# A nanobody against propanoyl-CoA C-acyltransferase, one replacement at a time

The target was a bacterial propanoyl-CoA C-acyltransferase, and the chain used here may represent a single domain of it.

Target sequence: MTFQDINDRIATMAAQKGGLGVSFKFAFPEGIIVVKNDGTVTNENEEADCTISATVENFSKVMSGDLNPMMAVMTGKIKISGDMSVAMKLQNLL

The binder was a nanobody (VHH), numbered sequentially along its chain.

Starting sequence: DVQLVESGGGLVQPGGSLRLSCAASGFTLRNAFAGWFRQAPGKEREFIGAISAASGTTFYAVSVKGRFTISRDNSKNTLYLQMNSLRPEDTAVYYCAAYIFDRSLGGLGVYYWGQGTLVTVSS

The predicted pose of the binder on its target:
Amino acid sequence: MTFQDINDRIATMAAQKGGLGVSFKFAFPEGIIVVKNDGTVTNENEEADCTISATVENFSKVMSGDLNPMMAVMTGKIKISGDMSVAMKLQNLL
Amino acid sequence: DVQLVESGGGLVQPGGSLRLSCAASGFTLRNAFAGWFRQAPGKEREFIGAISAASGTTFYAVSVKGRFTISRDNSKNTLYLQMNSLRPEDTAVYYCAAYIFDRSLGGLGVYYWGQGTLVTVSS
């Protein structure tokens, strides 16, 4: 998957769910995806409640189910910062 | 003063069982992602499995699924690895690890590692 493919999938999922009351930032070398608390999506580097950092390759594996999220975090393939309770809501978006 | 101390390693015969402990201090284990890794001589460190913060959901690498069980005792702030049906290829130094959100760094996650405990599976 490309950065744009990830962005499109996240935007589609966010539109379907309408928002989670919290915001997420997905930070890749190629760009930024911010899902605001109301479910709107921007590529501007805005603050978020929880930031997830990864390569496009590793995040794509998590989205496809080829890489377990806990394994990804514990092996350093995904880095998480921000509110822990917000990070636990990540599964609702993916 | 975050510290993780593994214990319970030793020599065991193939097919045997062993329980490893990881005593945590300087943080509350329930508030962290925690897990186990191993490193055999001359090999890269291998992920074995993890337990999630709060919920206690576990995940295991394919190589150990069905044989190894991770558990947590919050009253003792201790993580466990129960190893059953041990094989010679399970011989390694076993490490406890935690991913802790550091509030002084704006909630940035930081990895901490134990010193390791040796498990030898040999007849």

The site on the target had two parts. One was a greasy helical surface that included M70, M71, V73, M74, M84 and M88. The other ran along a strand, K79 to S81, into the loop residue G82, and offered backbone groups for hydrogen bonding.

In the starting nanobody, F33 of CDR1, F59 of CDR2 and the framework residues F37 and F47 lay against the target between N68 and T75. CDR3 added hydrophobic contacts and hydrogen bonds to the target's backbone.

Every structure and effect described here was predicted, and none was measured. Each candidate carried one replacement and was compared with the parent, meaning the best design up to that point.

## 1. F101→T

With F101→T in CDR3, predicted affinity fell. The phenylalanine had rested against the target's I80 and M84, and the threonine candidate could not be placed reliably. Lost hydrophobic contact may have mattered, at least in this parent.

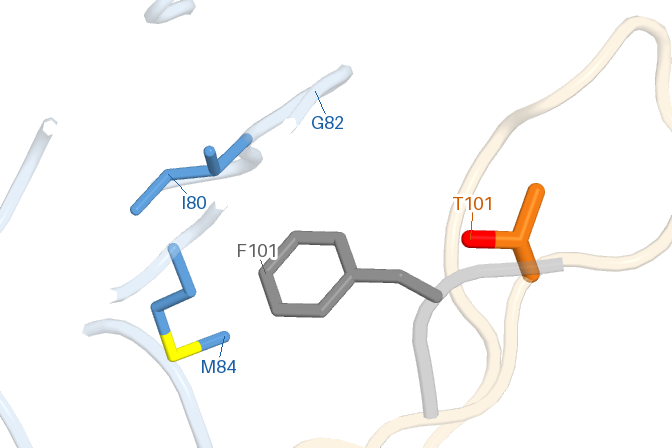
F101→T near target I80, G82 and M84, with the old side chain in gray, the new one in orange and target residues in blue. The close-ups each come from a single predicted structure, whose polar contacts are dashed; some don't hold up in repeat predictions, and the text doesn't count them.

## 2. G107→W

The CDR3 replacement G107→W underperformed in silico. Glycine had formed a backbone-to-backbone hydrogen bond with target G82, whereas the new binding mode was uncertain. Such a close approach between chains probably left little room for a bulky side chain.

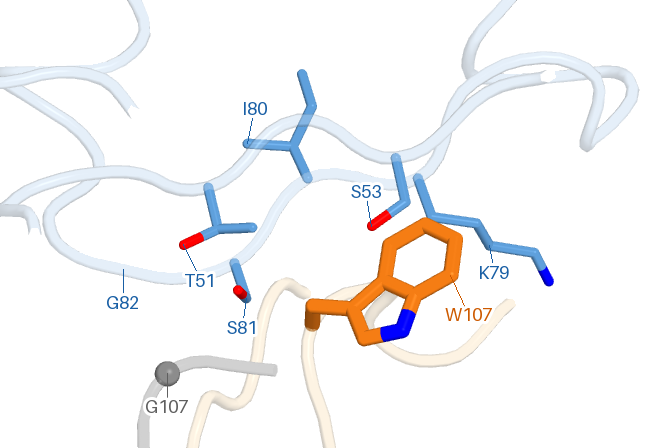
G107→W laid onto the parent's pose, with target T51, S53 and K79 through G82.

## 3. N31→H

Predicted affinity was essentially unchanged by N31→H in CDR1. Asparagine had only grazed target M84, and histidine settled against it more fully. The added contact brought no evident benefit, so N31 stayed.

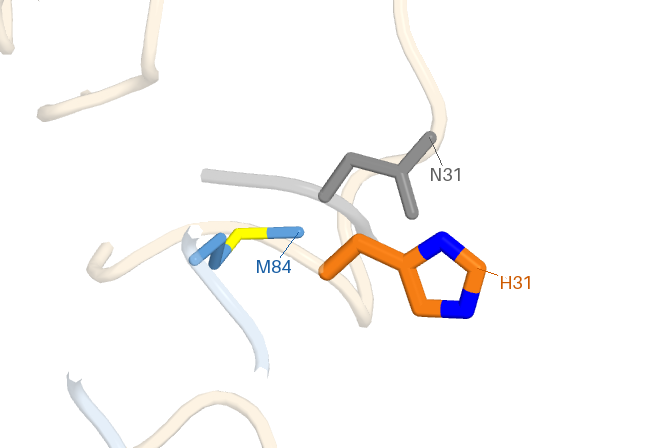
N31→H beside target M84.

## 4. F59→T

In CDR2, F59→T lowered predicted affinity. The ring had covered target N68 and M71, and no dependable arrangement emerged without it. Threonine was plausibly too short and polar to cover the same surface.

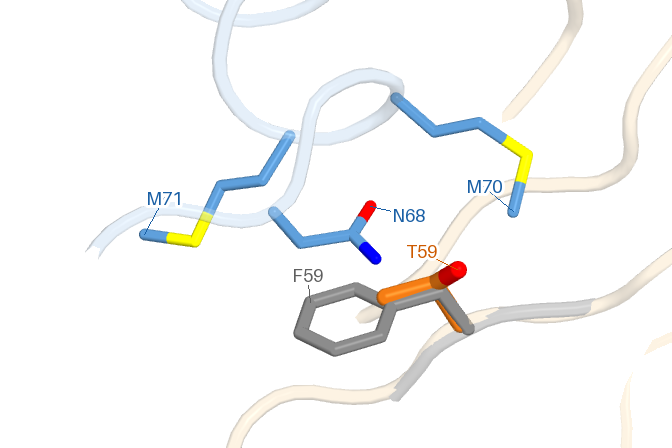
F59→T superimposed on the parent's pose, near target N68, M70 and M71.

## 5. Y99→W

The candidate carrying Y99→W in CDR3 had lower predicted affinity. Tyrosine had done double duty, leaning on target V73 and hydrogen bonding to the backbone of I80. Tryptophan is larger and lacks the hydroxyl, so it may have been unable to combine these roles, though its placement was unresolved.

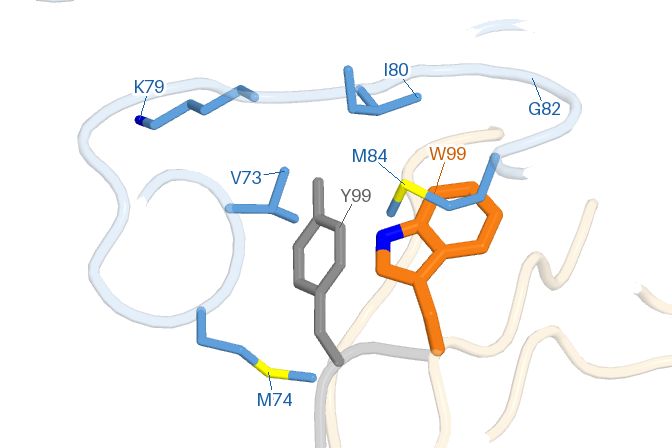
Y99→W among target V73, M74, K79, I80, G82 and M84.

## 6. G109→S

G109→S, also in CDR3, underperformed the parent in silico. The glycine backbone had been hydrogen bonded to that of target I80, while the serine candidate gave no trustworthy geometry. Even a small side chain might crowd this pairing or disfavor a backbone shape that glycine adopts easily.

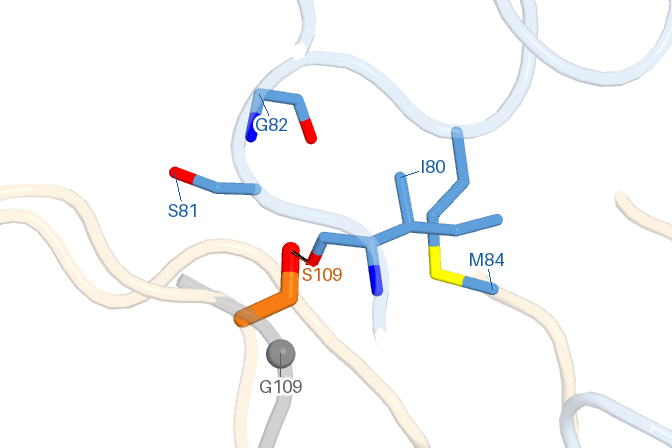
G109→S alongside target I80, S81, G82 and M84.

## 7. F101→R

Predicted affinity fell with F101→R. The ring that had met target I80 and M84 gave way to a long, charged side chain, and the modelled complex became uncertain. A charge was probably a poor match for those nonpolar neighbors.

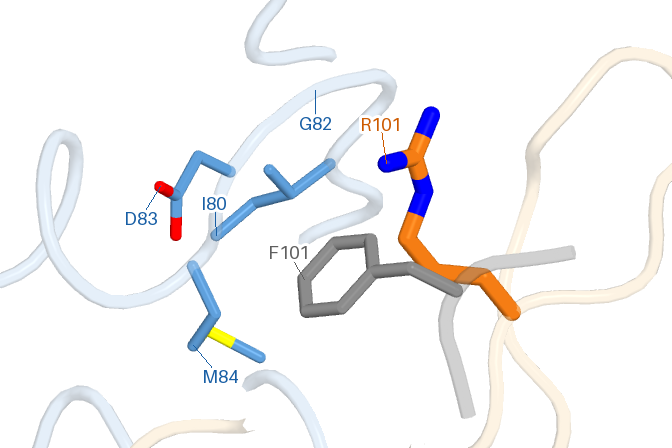
F101→R with target I80, G82, D83 and M84.

## 8. A97→L

At the base of CDR3, A97→L gave lower predicted affinity. Alanine had just brushed target M74, and the leucine candidate found no convincing fit. A light contact need not mean there is space to fill, and leucine may have crowded its surroundings. The starting design remained the parent.

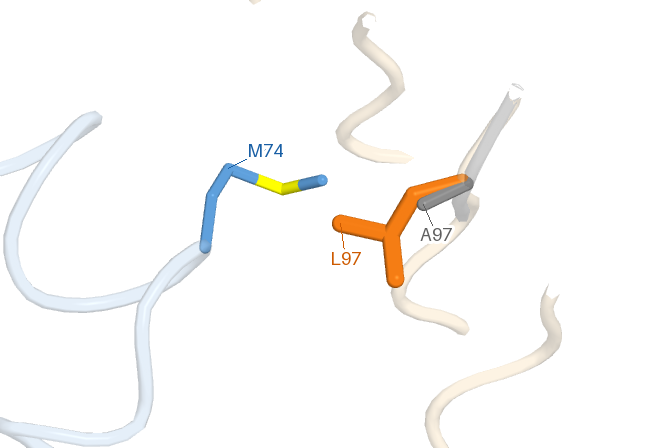
A97→L laid onto the parent's pose, next to target M74.

## 9. F33→I

With F33→I in CDR1, predicted affinity rose sharply. Phenylalanine had contacted target V73, while isoleucine reached both V73 and M74. Both side chains are hydrophobic, so the gain probably came from shape, with the compact, branched one nesting against the helix better than a flat ring. This candidate became the parent.

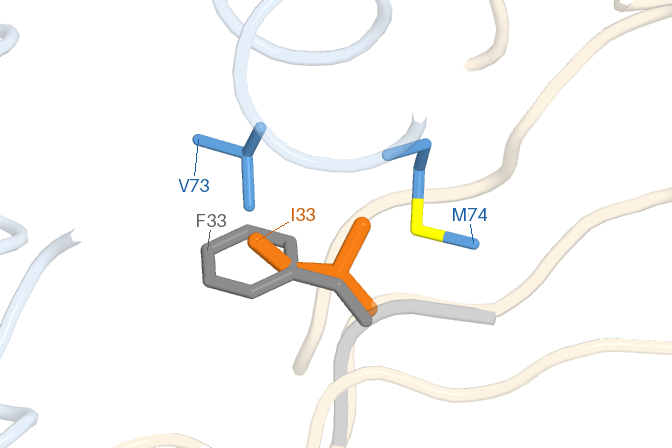
F33→I beside target V73 and M74.

## 10. I33→G

Predicted affinity was far lower after I33→G. The replacement removed the side chain that had met target V73 and M74, leaving the binding mode in doubt. This suggested that isoleucine had supplied useful hydrophobic contact, beyond simply being smaller than phenylalanine.

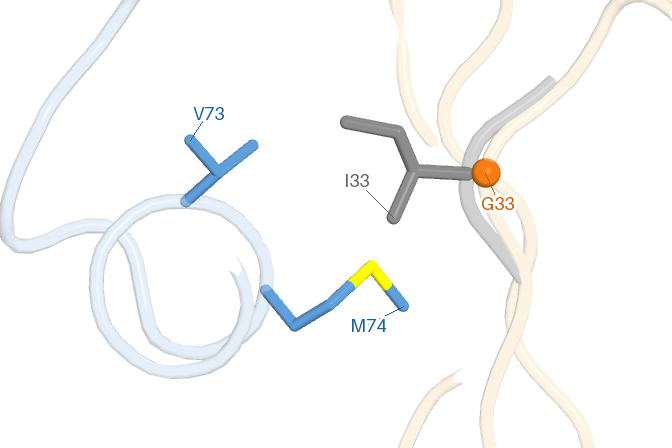
I33→G superimposed on the parent's pose, with target V73 and M74.

## 11. F59→N

F59→N underperformed in silico by a wide margin. The ring lying over target N68 and M71 was gone, and the candidate could not be positioned with confidence. Asparagine and threonine together pointed to a preference for a large nonpolar surface here.

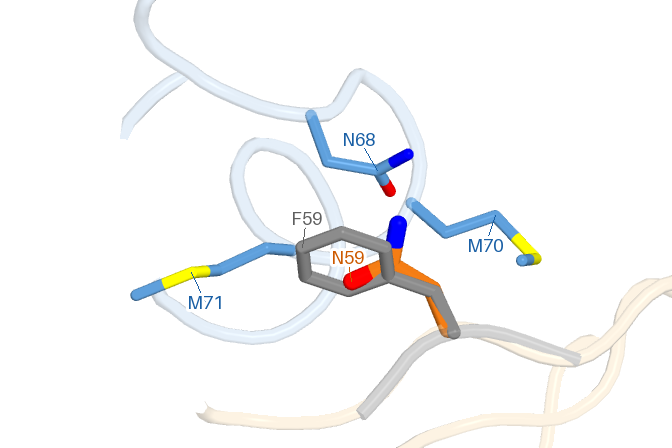
F59→N laid onto the parent's pose, beside target N68, M70 and M71.

## 12. F101→Q

F101→Q left predicted affinity about level. In this parent, phenylalanine touched target I80, S81 and M84. Glutamine kept only the M84 contact but added a hydrogen bond to the G82 backbone, while the binder's I33 and Y99 also reached M84. Gains and losses seemed to cancel, and the replacement was not kept.

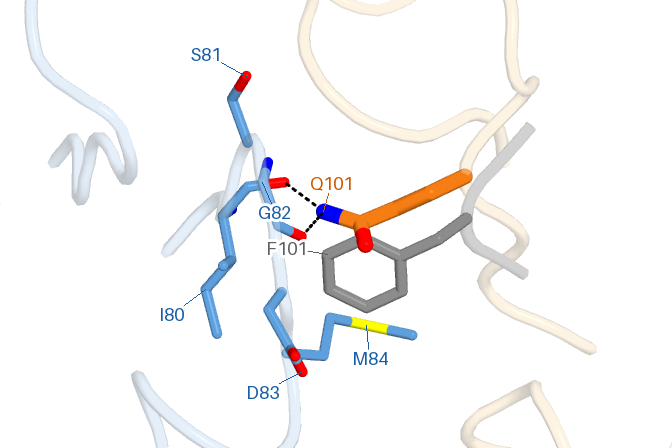
F101→Q next to target I80 through M84.

## 13. G107→L

G107→L brought predicted affinity down. The backbone hydrogen bond with target G82 disappeared, and leucine made no consistent contact in return. As with tryptophan, the likely problem was a side chain where the loop needed glycine's small size or flexibility.

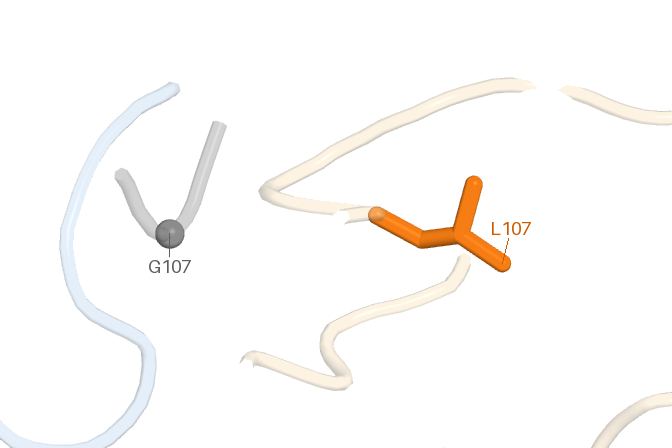
G107→L with the parent laid onto the candidate's pose and no target residue near enough to draw.

## 14. F101→T

Made in the parent containing I33, F101→T outperformed it in silico. Threonine preserved the contacts with target I80, S81 and M84 and added a hydrogen bond to the G82 backbone. Elsewhere, the binder's I33 gained contact with target M84 and M88, and its Y99 with M84.

The same replacement had lowered predicted affinity in candidate 1, and the two parents differed only at position 33. Perhaps isoleucine seated the nanobody so that a short polar side chain could reach the target's backbone. T101 was carried forward with I33.

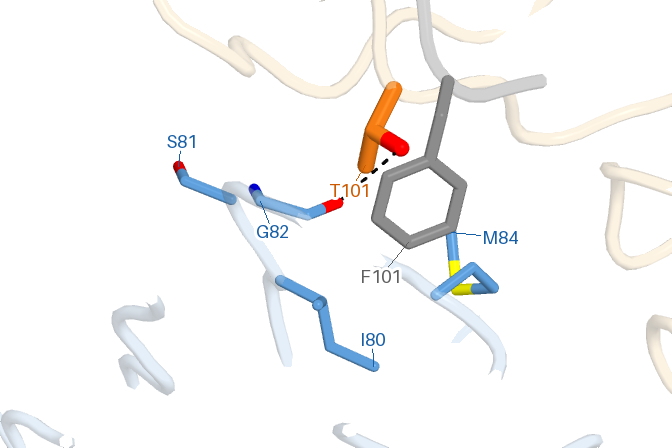
F101→T with target I80, S81, G82 and M84.

## 15. S52→W

Predicted affinity rose with S52→W in CDR2. Serine had touched only target M70. Tryptophan kept that contact, spread across M84, A87, M88 and Q91, and hydrogen bonded to Q91, although the binder's I33 lost touch with M88. A broad ring with a hydrogen bond donor apparently suited this greasy patch and its polar edge. The candidate became the parent.

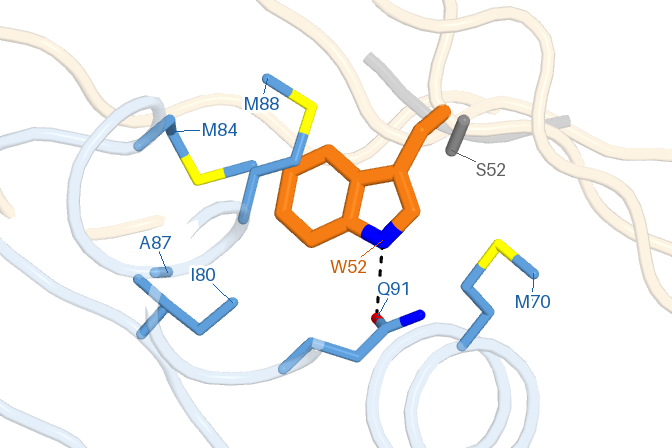
S52→W among target M70, I80, M84, A87, M88 and Q91.

## 16. Y99→D

After Y99→D, predicted affinity fell steeply. Tyrosine had lain against target V73, I80 and M84 while hydrogen bonding to the I80 backbone, and aspartate yielded no reliable complex. It probably lacked the reach for that bond and brought a charge into nonpolar surroundings.

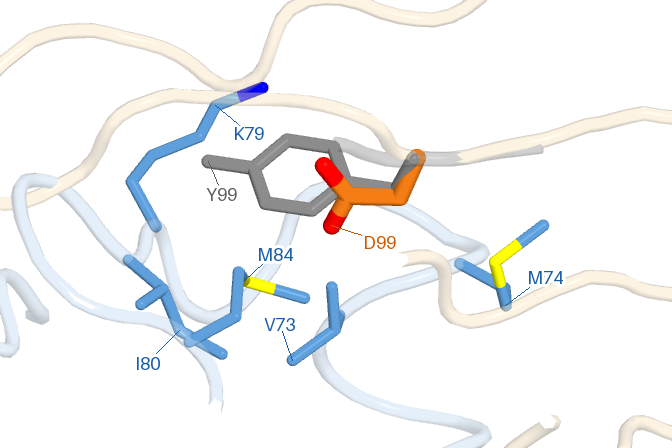
Y99→D superimposed on the parent's pose, with target V73, M74, K79, I80 and M84.

## 17. Y111→R

The CDR3 replacement Y111→R performed on a par with the parent in silico. Tyrosine had contacted target V73, M74 and K79 and hydrogen bonded to the V73 backbone. Arginine lay against M74 and bonded to that residue's backbone instead. The binder's A50 also met target M70, and its G109 regained the backbone bond with target I80. These shifts may have offset the lost contacts, and Y111 stayed.

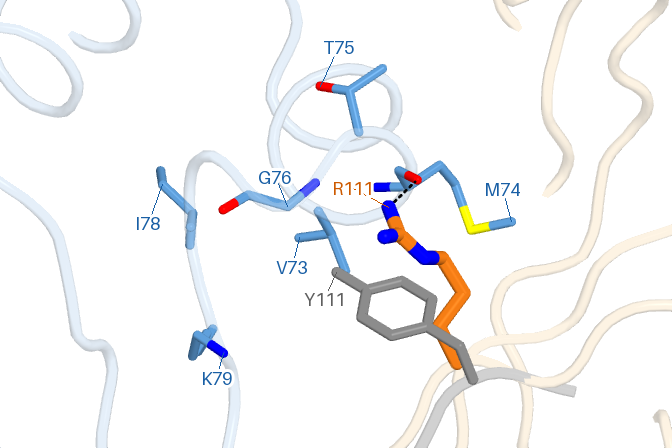
Y111→R near target V73 through G76, I78 and K79.

## The best design

Candidate 15 was the best overall. It combined F33→I, S52→W and F101→T, with far higher predicted affinity than the starting nanobody and a confidently modelled interface.

Final sequence: DVQLVESGGGLVQPGGSLRLSCAASGFTLRNAIAGWFRQAPGKEREFIGAIWAASGTTFYAVSVKGRFTISRDNSKNTLYLQMNSLRPEDTAVYYCAAYITDRSLGGLGVYYWGQGTLVTVSS

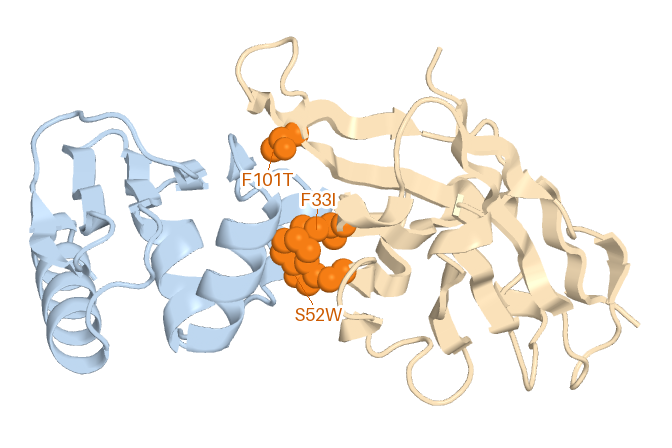
The final complex, with the target in pale blue, the binder in pale orange and side chains that differ from the start as orange spheres.

## What this target wants from a binder

Over the target's methionine-rich helices, the predictions favored hydrophobic side chains of particular shapes. On the binder, these were a branched isoleucine at 33 against target V73 and M74, a broad tryptophan at 52 reaching from M70 to Q91, and phenylalanine at 59 over N68 and M71. The binder's F37, F47 and A54 also touched this surface but were never varied.

Along the target's strand, the predictions favored hydrogen bonds to the backbone: tyrosine at binder position 99, glycines at 107 and 109, and threonine at 101 once I33 was present. Positions 31 and 111 each tolerated the one alternative tried.

The replacements to avoid, by the same predictions, were those that added side chains at 107 or 109, added bulk at 97, stripped position 33 bare or put small polar residues at 59. Tryptophan or aspartate at 99 was also disfavored, as was arginine at 101 in the starting design. Because threonine at 101 had opposite predicted effects in two parents, a replacement can be worth retesting after another part of the interface changes.